Designing a nanobody against a type III pantothenate kinase

The target is a type III pantothenate kinase from a Betaproteobacteria bacterium, possibly just one domain of it.

Target sequence: MILVLDCGNSRLKWGLAGPHGWVSQGNVANQEIGTLALRDWQNLPRPARVVGVNVAGEATRVRVEAQLDRRAPPRC

Starting nanobody: QVQLVESGGGLVQAGGSLRLSCAASGYTFGIKAVGWYRQAPGKERELVAGILLAVGFTYYADSVKGRFTISRDNAKNTVYLQMNSLKPEDTAVYYCAAPYLGYGFILYWGQGTQVTVSS

The two are predicted to dock like this:
């Protein structure tokens, strides 16, 4: 599973890609990015990778990273 | 294995205040976000407030902005929801939840605490 992020000026677009296409996707206002793990990503499987494109400020990056587990990326 | 326990619910008159507590115990080092949710009878559970523990971020639903405040006490592993200017439409079971890292975005839920606001 690959989590794909597109960080726009006002909204973050996101998609979780599986082997057969998109499993889930959506978008969120930039000021609500910190709710993703509490709402939009609820019950989604753990991504093996996170890939981001486009412009993102430091605040956006740290809020997204705070909701991801970076300590033990899946290798299984 | 993390355990969340809510407390502080009860019966209060409209315009009153309550403070809910979400105490975390067990393997708490992986908790990076906490949400307060509520569910009224016949309605879906909704996120009313959220906090990221490592960075400066809080969230409030429009229906509670200016009335509810989410906060944390690092020393007690506890997240609070201060609810002021309560309205009858705030009546619900309130839950706290946190994502458990290592299993995707699966939320660990508390048992819930009832809040009843009489008119």
């Amino acid at each position: 599973m690959i989590l794909v992020l597109d960080c726009g000026n006002s909204r973050l677009k996101w998609g979780l890609a599986g082997p057969h296409g998109w499993v889930s996707q959506g978008n969120v206002a930039n000021q609500e990015i910190g709710t993703l793990a509490l709402r939009d990503w609820q019950n989604l499987p753990r991504p093996a990778r996170v890939v981001g494109v486009n412009v993102a400020g430091e605040a956006t990056r740290v809020r997204v990273e705070a909701q991801l587990d970076r300590r033990a990326p899946p290798r299984c | 294995q993390v355990q969340l326990v809510e407390s502080g619910g009860g019966l209060v008159q409209a315009g009153g205040s309550l403070r809910l507590s979400c105490a975390a115990s067990g393997y708490t080092f992986g908790i990076k976000a906490v949400g307060w949710y509520r569910q009224a009878p016949g309605k879906e559970r909704e996120l009313v407030a959220g906090i990221l523990l490592a960075v400066g971020f809080t969230y409030y639903a429009d229906s509670v902005k200016g009335r509810f405040t989410i906060s944390r006490d690092n020393a007690k592993n506890t997240v609070y929801l201060q609810m002021n200017s309560l309205k009858p439409e705030d009546t619900a079971v309130y839950y706290c939840a946190a994502p458990y890292l290592g299993y995707g975005f699966i939320l660990y839920w508390g048992q819930g605490t009832q809040v009843t606001v009489s008119s």

The site spans the target's helical segments around Leu38 and Arg63 and the neighbouring loops. Both chains are numbered sequentially, without antibody numbering conventions. Every structure and effect on binding described here comes from computation, not experiment.

Each design makes substitutions in the nanobody and is compared with the baseline, the best design so far.

Problem: What does Tyr59→Gly/Leu101→Tyr do to the starting nanobody?

Solution: Predicted affinity is far lower, and no reliable complex emerges. In the baseline, CDR2's Tyr59 lies against target Glu32 and Thr35 and hydrogen-bonds to Arg39, while CDR3's Leu101 meets target Asp69. Glycine cannot supply those side-chain contacts, though either substitution could be responsible.

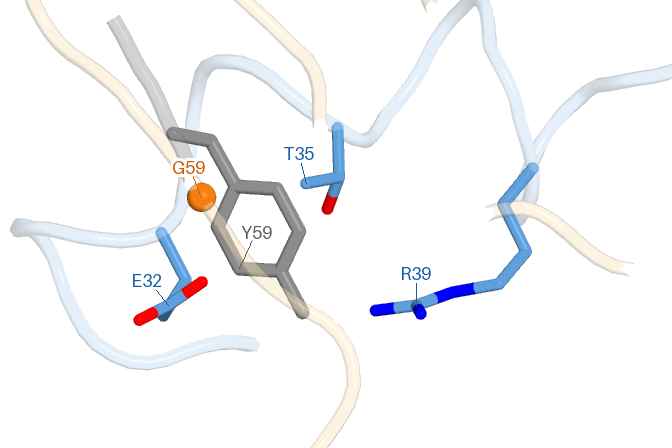
Tyr59→Gly near target Glu32, Thr35 and Arg39, with the old side chain gray, the new orange and the target blue. The close-ups each come from a single predicted structure, whose polar contacts are dashed; some don't hold up in repeat predictions, and the text doesn't count them.

Problem: How does Val34→Thr/Phe57→Tyr/Ile106→Thr fare?

Solution: It is expected to hurt badly, leaving the binding position uncertain. CDR2's Phe57 normally covers target Glu32, Gly34, Thr35 and Arg63, whereas Val34 in CDR1 and Ile106 in CDR3 only graze the target. Each substitution adds a hydroxyl, which can be costly if buried without a partner.

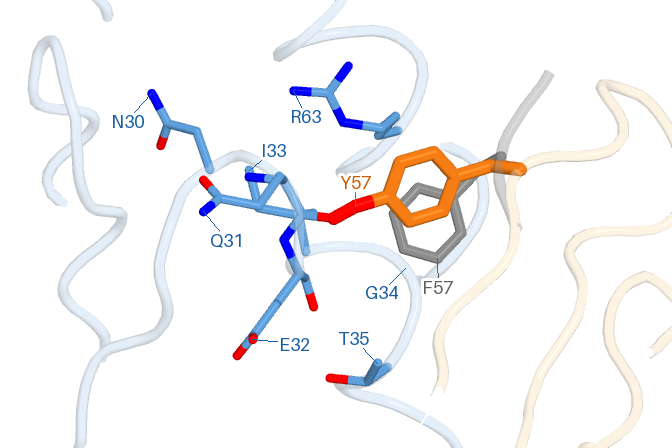
Phe57→Tyr beside target residues Asn30 through Thr35 and Arg63.

Problem: What follows from Gly50→Asn/Phe57→Ser/Tyr59→Gln, all in CDR2?

Solution: Predicted affinity falls sharply, with no dependable structure. Both aromatic rings over target Glu32 and Thr35 give way to smaller polar groups, probably sacrificing buried surface. Asn50 also adds bulk where glycine skims target Leu38.

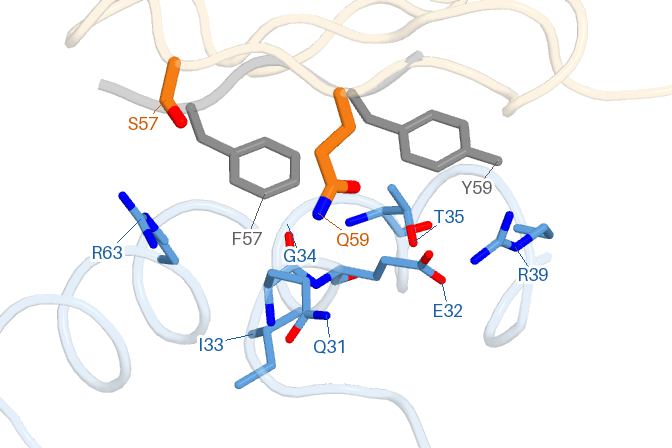
Tyr59→Gln/Phe57→Ser superimposed near target Glu32, Thr35, Arg39 and Arg63.

Problem: What is the effect of Ile51→Leu/Phe57→Asn/Phe105→Tyr?

Solution: This design is expected to hurt greatly and cannot be placed with confidence. CDR3's Phe105 sits in a largely hydrophobic pocket of target Ala37, Trp41, Leu44, Pro47 and Leu68, which may not welcome a hydroxyl. Losing the ring at 57 is another plausible cause, while CDR2's Ile51 has little target contact to lose.

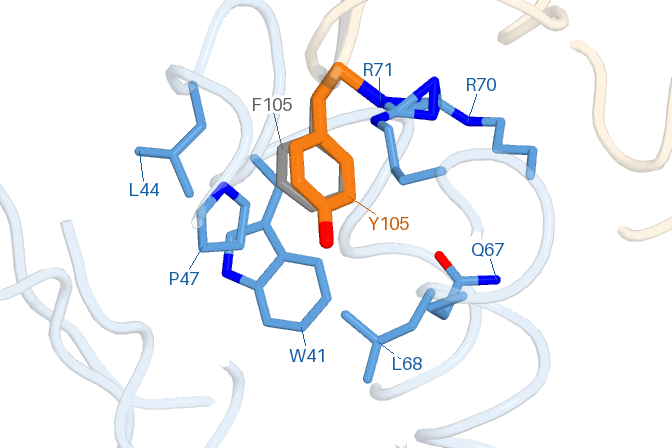
Phe105→Tyr among target Trp41, Leu44, Pro47 and Leu68.

Problem: What happens with Val34→Ile/Phe105→Trp?

Solution: Predicted affinity is higher, and this becomes the baseline. Trp105 occupies the same pocket, now reaching target Leu3 rather than Leu68, and gains a hydrogen bond to the backbone of target Gln67. Its backbone still pairs with target Asn43, though no longer Leu44. Indole offers a larger surface and an NH donor, a likely source of the gain, but it is not tested apart from Ile34, which like valine just brushes target Leu38.

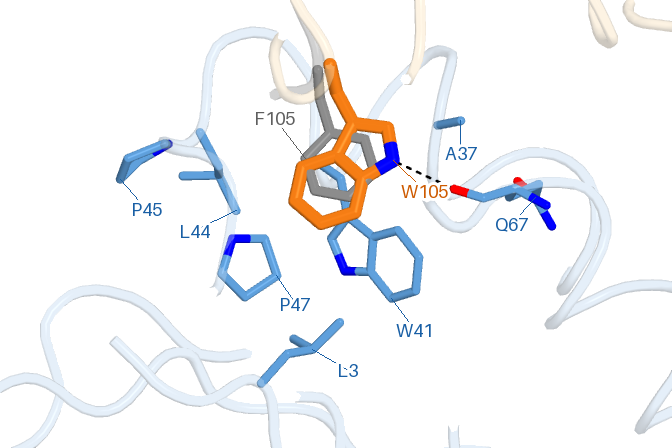
Phe105→Trp among target Leu3, Ala37, Trp41, Leu44, Pro47 and Gln67.

Problem: How does Phe57→Tyr/Ile106→Thr compare?

Solution: Predicted affinity is about the same, so the baseline stays. Tyr57 gains hydrogen bonds to the backbone of target Gln31 and Gly34 but loses contact with Thr35, and the binder's Val55 and Gly56 let go of target Arg63. Thr106 remains marginal. The gains and losses may cancel. This tolerance casts suspicion on Thr34 in the earlier design containing this pair, although the baseline has since changed.

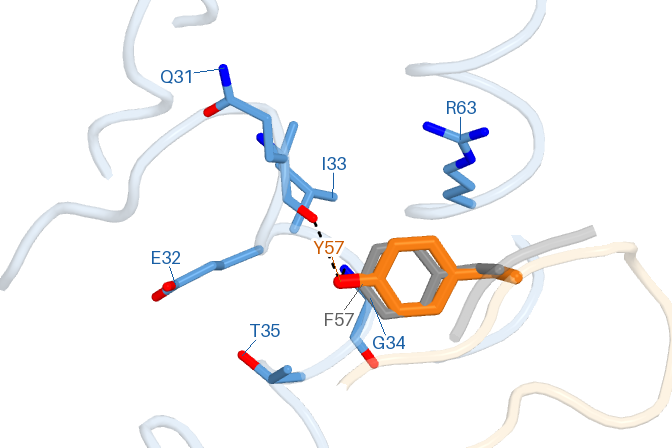
Phe57→Tyr beside target Gln31, Gly34, Thr35 and Arg63.

Problem: What comes of Leu101→Met/Gly104→Leu in CDR3?

Solution: The pair is expected to hurt severely, and no trustworthy complex forms. In the baseline, Leu101 touches target Gln67 and Gly104 passes close to target Leu44 and Arg46. A leucine at 104 may crowd that loop or distort the backbone next to Trp105, though methionine could contribute.

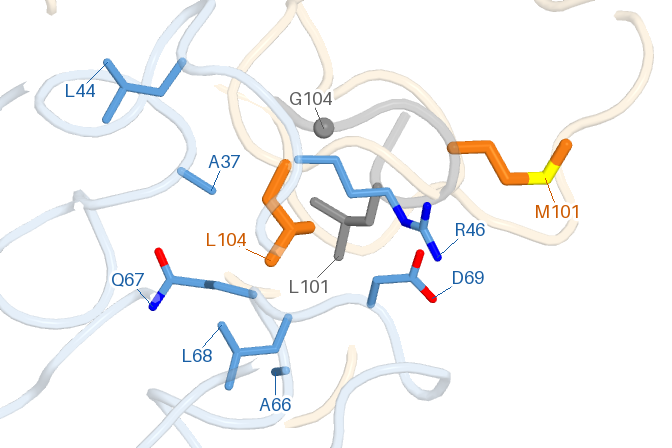
Leu101→Met/Gly104→Leu superimposed near target Leu44, Arg46 and Gln67.

Problem: How does Phe57→Tyr/Trp105→Tyr/Leu107→Ile perform?

Solution: Predicted affinity is much lower, with the placement unresolved. Tyr57 has already been tolerated, which points toward CDR3. Tyrosine cannot reproduce the shape of Trp105 in its pocket, and isoleucine's branching may disturb the contact of Leu107 with target Gln42.

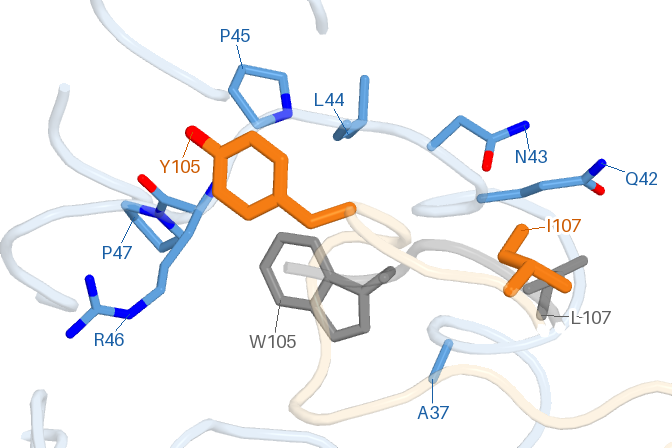
Trp105→Tyr/Leu107→Ile superimposed near target Ala37, Gln42, Leu44 and Pro47.

Problem: What does Gly56→Pro/Tyr103→Lys do?

Solution: It is expected to help and is carried forward. Pro56 keeps glycine's backbone hydrogen bond to target Arg63, and CDR3's Lys103, like the tyrosine, scarcely reaches target Arg46. Proline may stiffen the CDR2 turn, but the contacts do not explain the gain.

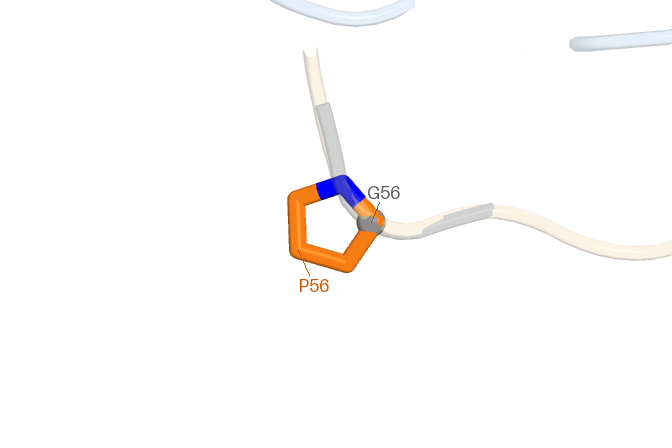
Gly56→Pro, with no target residue close enough to be drawn.

Problem: What results from Thr28→Ile/Phe57→Tyr/Pro99→Ala?

Solution: Predicted affinity rises, making this the baseline. Tyr57 again hydrogen-bonds to the backbone of target Gln31 and Gly34. CDR3's Ala99 retains proline's contacts with target Ala37 and Leu38, and CDR1's Ile28 makes no lasting contact.

Elsewhere, binder Lys32 now meets target Gln67, and binder Ala54 and Val55 meet target Ala66. The binder loses the hydrogen bonds from Pro56 to Arg63 and Tyr59 to Arg39, plus Leu101's contact with Gln67. The loops seem to resettle, and no single substitution can claim the credit.

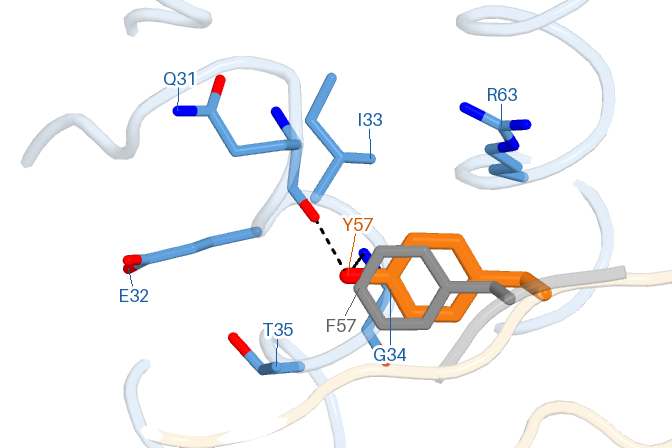
Phe57→Tyr with target Gln31, Glu32, Gly34 and Arg63.

Problem: What is the effect of Ala33→Met/Gly35→Asn in CDR1?

Solution: Predicted affinity drops steeply, and the nanobody docks differently. Both original residues face target Leu38, but Met33 now contacts target Val4 and Asn35 lies near target Ile2. The larger side chains probably leave Leu38 too little room.

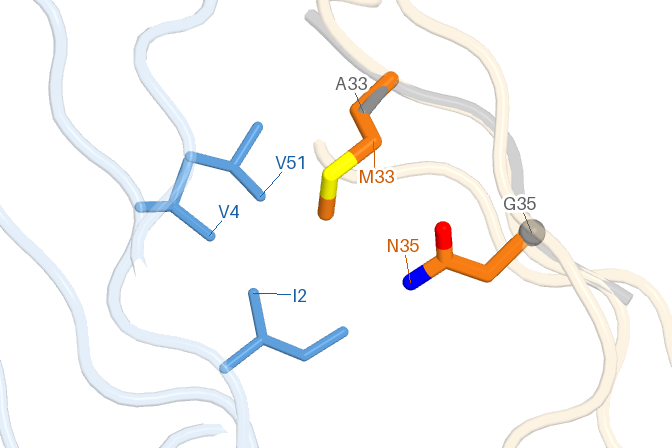
Ala33→Met/Gly35→Asn superimposed near target Ile2, Val4 and Val51.

Problem: How does Gly50→Lys/Ala54→Lys in CDR2 fare?

Solution: It is expected to hurt considerably and yields no credible arrangement. Gly50 borders target Leu38 and Ala54 rests on target Ala66. Long, charged side chains seem ill suited to these close, nonpolar neighbours.

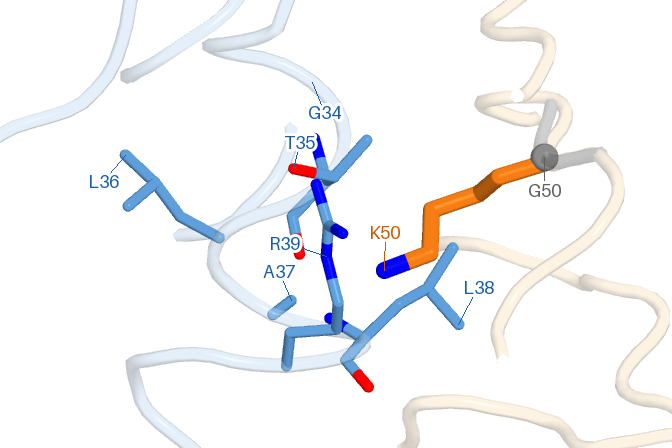
Gly50→Lys superimposed near target Thr35, Leu38 and Arg39.

Problem: What happens with Gly35→Ser/Tyr57→Phe?

Solution: Predicted affinity is far lower, and the binding mode is uncertain. Phenylalanine lacks the hydroxyl for bonding to the backbone of target Gln31 and Gly34, yet earlier baselines managed with it. That suggests even serine may be too large at binder position 35, beside target Leu38.

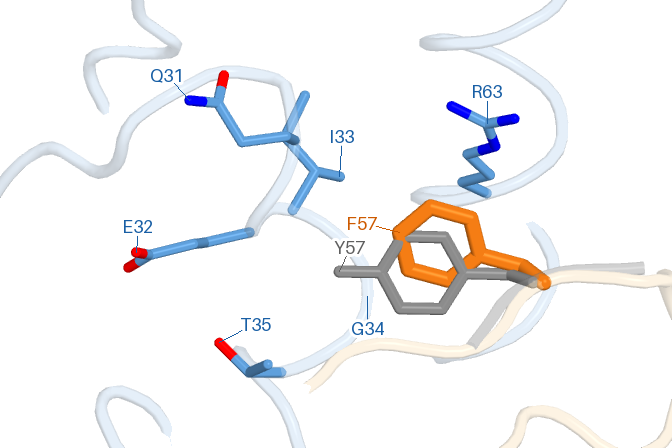
Tyr57→Phe superimposed near target Gln31, Gly34 and Arg63.

Problem: What follows from Leu101→Tyr/Lys103→Ser/Gly104→Asp in CDR3?

Solution: These substitutions are expected to hurt. Tyr101 keeps leucine's current contacts with target Arg46, Leu68 and Asp69, Ser103 keeps a backbone hydrogen bond with Arg46, and Asp104 stays peripheral. Binder Leu107 gains contact with target Leu38, while Trp105 loses target Ala37. A slightly shifted tryptophan might matter, but the contacts give no clear explanation.

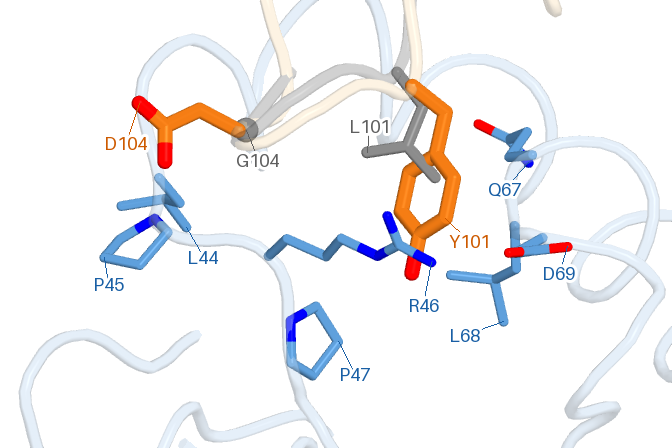
Leu101→Tyr/Gly104→Asp near target Leu44, Arg46, Leu68 and Asp69.

Problem: How does Gly35→Asn/Leu101→Phe compare?

Solution: Predicted affinity suffers heavily, with no convincing complex. The design carrying Tyr101 just before held its place, so a ring against target Arg46, Leu68 and Asp69 can apparently fit. Crowding of target Leu38 by Asn35 is the likelier cause.

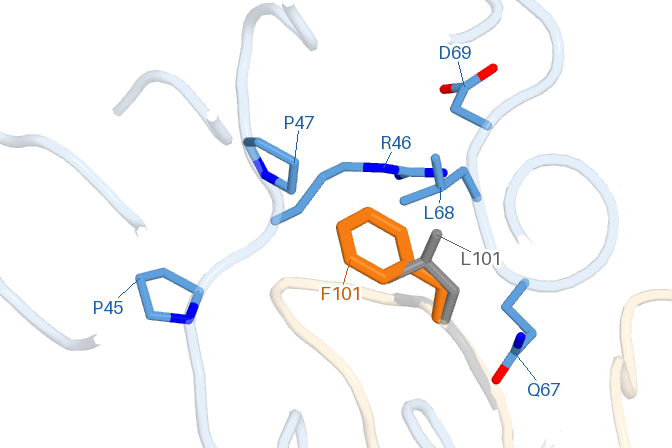
Leu101→Phe superimposed near target Arg46, Leu68 and Asp69.

Problem: What does Tyr57→Lys/Leu107→Trp do?

Solution: It is expected to hurt greatly, and the nanobody relocates. Lys57 abandons tyrosine's patch around target Gly34 for a salt bridge with target Glu58, close to the like-charged Arg61. Trp107 leaves target Gln42 for Ala17, Gly21 and Trp22. The new contacts apparently cannot replace the old interface.

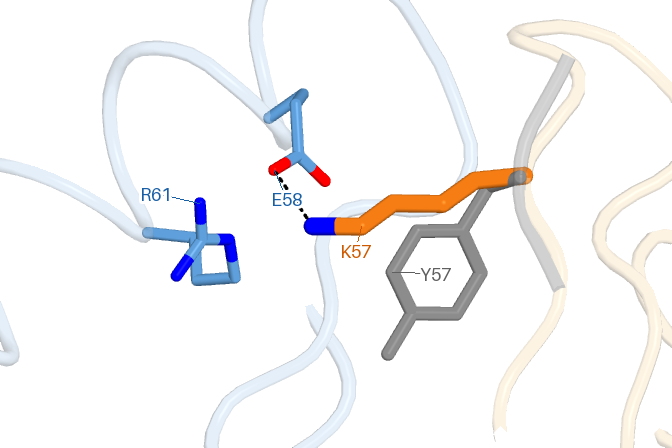
Tyr57→Lys superimposed near target Glu58 and Arg61.

Problem: What comes of Leu52→Gly/Gly104→Ala?

Solution: Predicted affinity is much lower. CDR2's Leu52 bridges target Gly34, Arg63 and Gln67, and glycine holds none of them. Binder Lys32, Tyr37 and Ala54 also lose packing contacts, although Trp105 gains one with target Gln67. Ala104 remains at the edge, so a gap left by leucine is the more plausible cause.

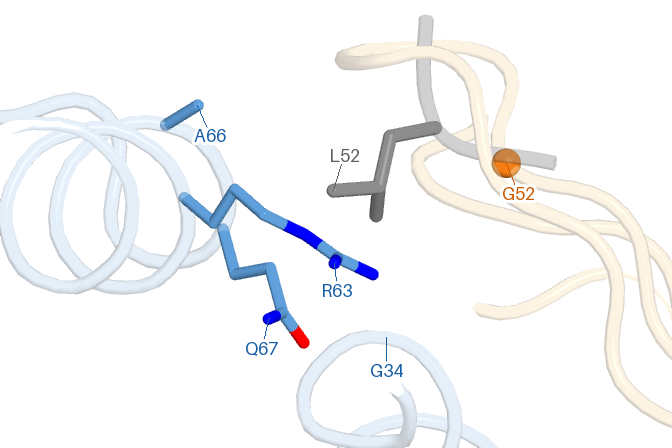
Leu52→Gly near target Gly34, Arg63, Ala66 and Gln67.

The best design overall carries Thr28→Ile/Val34→Ile/Gly56→Pro/Phe57→Tyr/Pro99→Ala/Tyr103→Lys/Phe105→Trp. Its predicted affinity is far higher than the starting nanobody's, and its interface is modelled with confidence.

Final nanobody: QVQLVESGGGLVQAGGSLRLSCAASGYIFGIKAIGWYRQAPGKERELVAGILLAVPYTYYADSVKGRFTISRDNAKNTVYLQMNSLKPEDTAVYYCAAAYLGKGWILYWGQGTQVTVSS

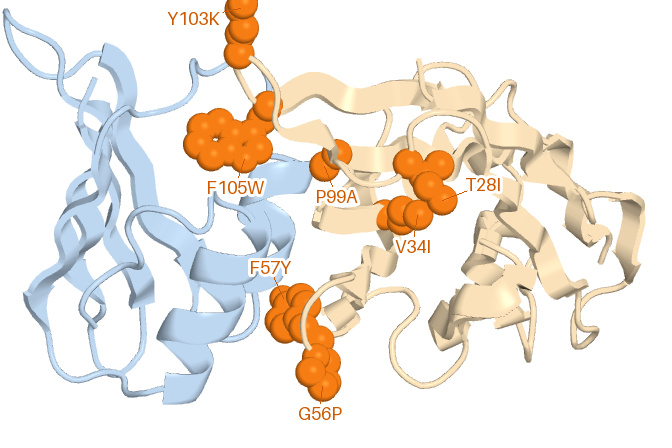
The final complex, with the target pale blue, the binder pale orange and substituted side chains as orange spheres.

The predictions favor a large aromatic at binder position 105, with tryptophan filling the pocket of target Ala37, Trp41, Leu44, Pro47 and Leu68 and bonding to the Gln67 backbone. Nearby, CDR3 backbone hydrogen bonds follow the target loop from Gln42 to Arg46, with leucines at 101 and 107 on either side. In CDR2, they favor tyrosine or phenylalanine at 57 and tyrosine at 59 over target Glu32 through Thr35, and nonpolar Leu52, Ala54 and Val55 against the helix bearing target Arg63.

Target Leu38 is held by the binder's framework Tyr37 and Leu47, and seems to need small residues at binder positions 33, 35 and 50. Although substitutions are always tested in combination, the predictions argue against adding bulk there, replacing Gly104, stripping the CDR2 rings or Leu52, and putting tyrosine at 105.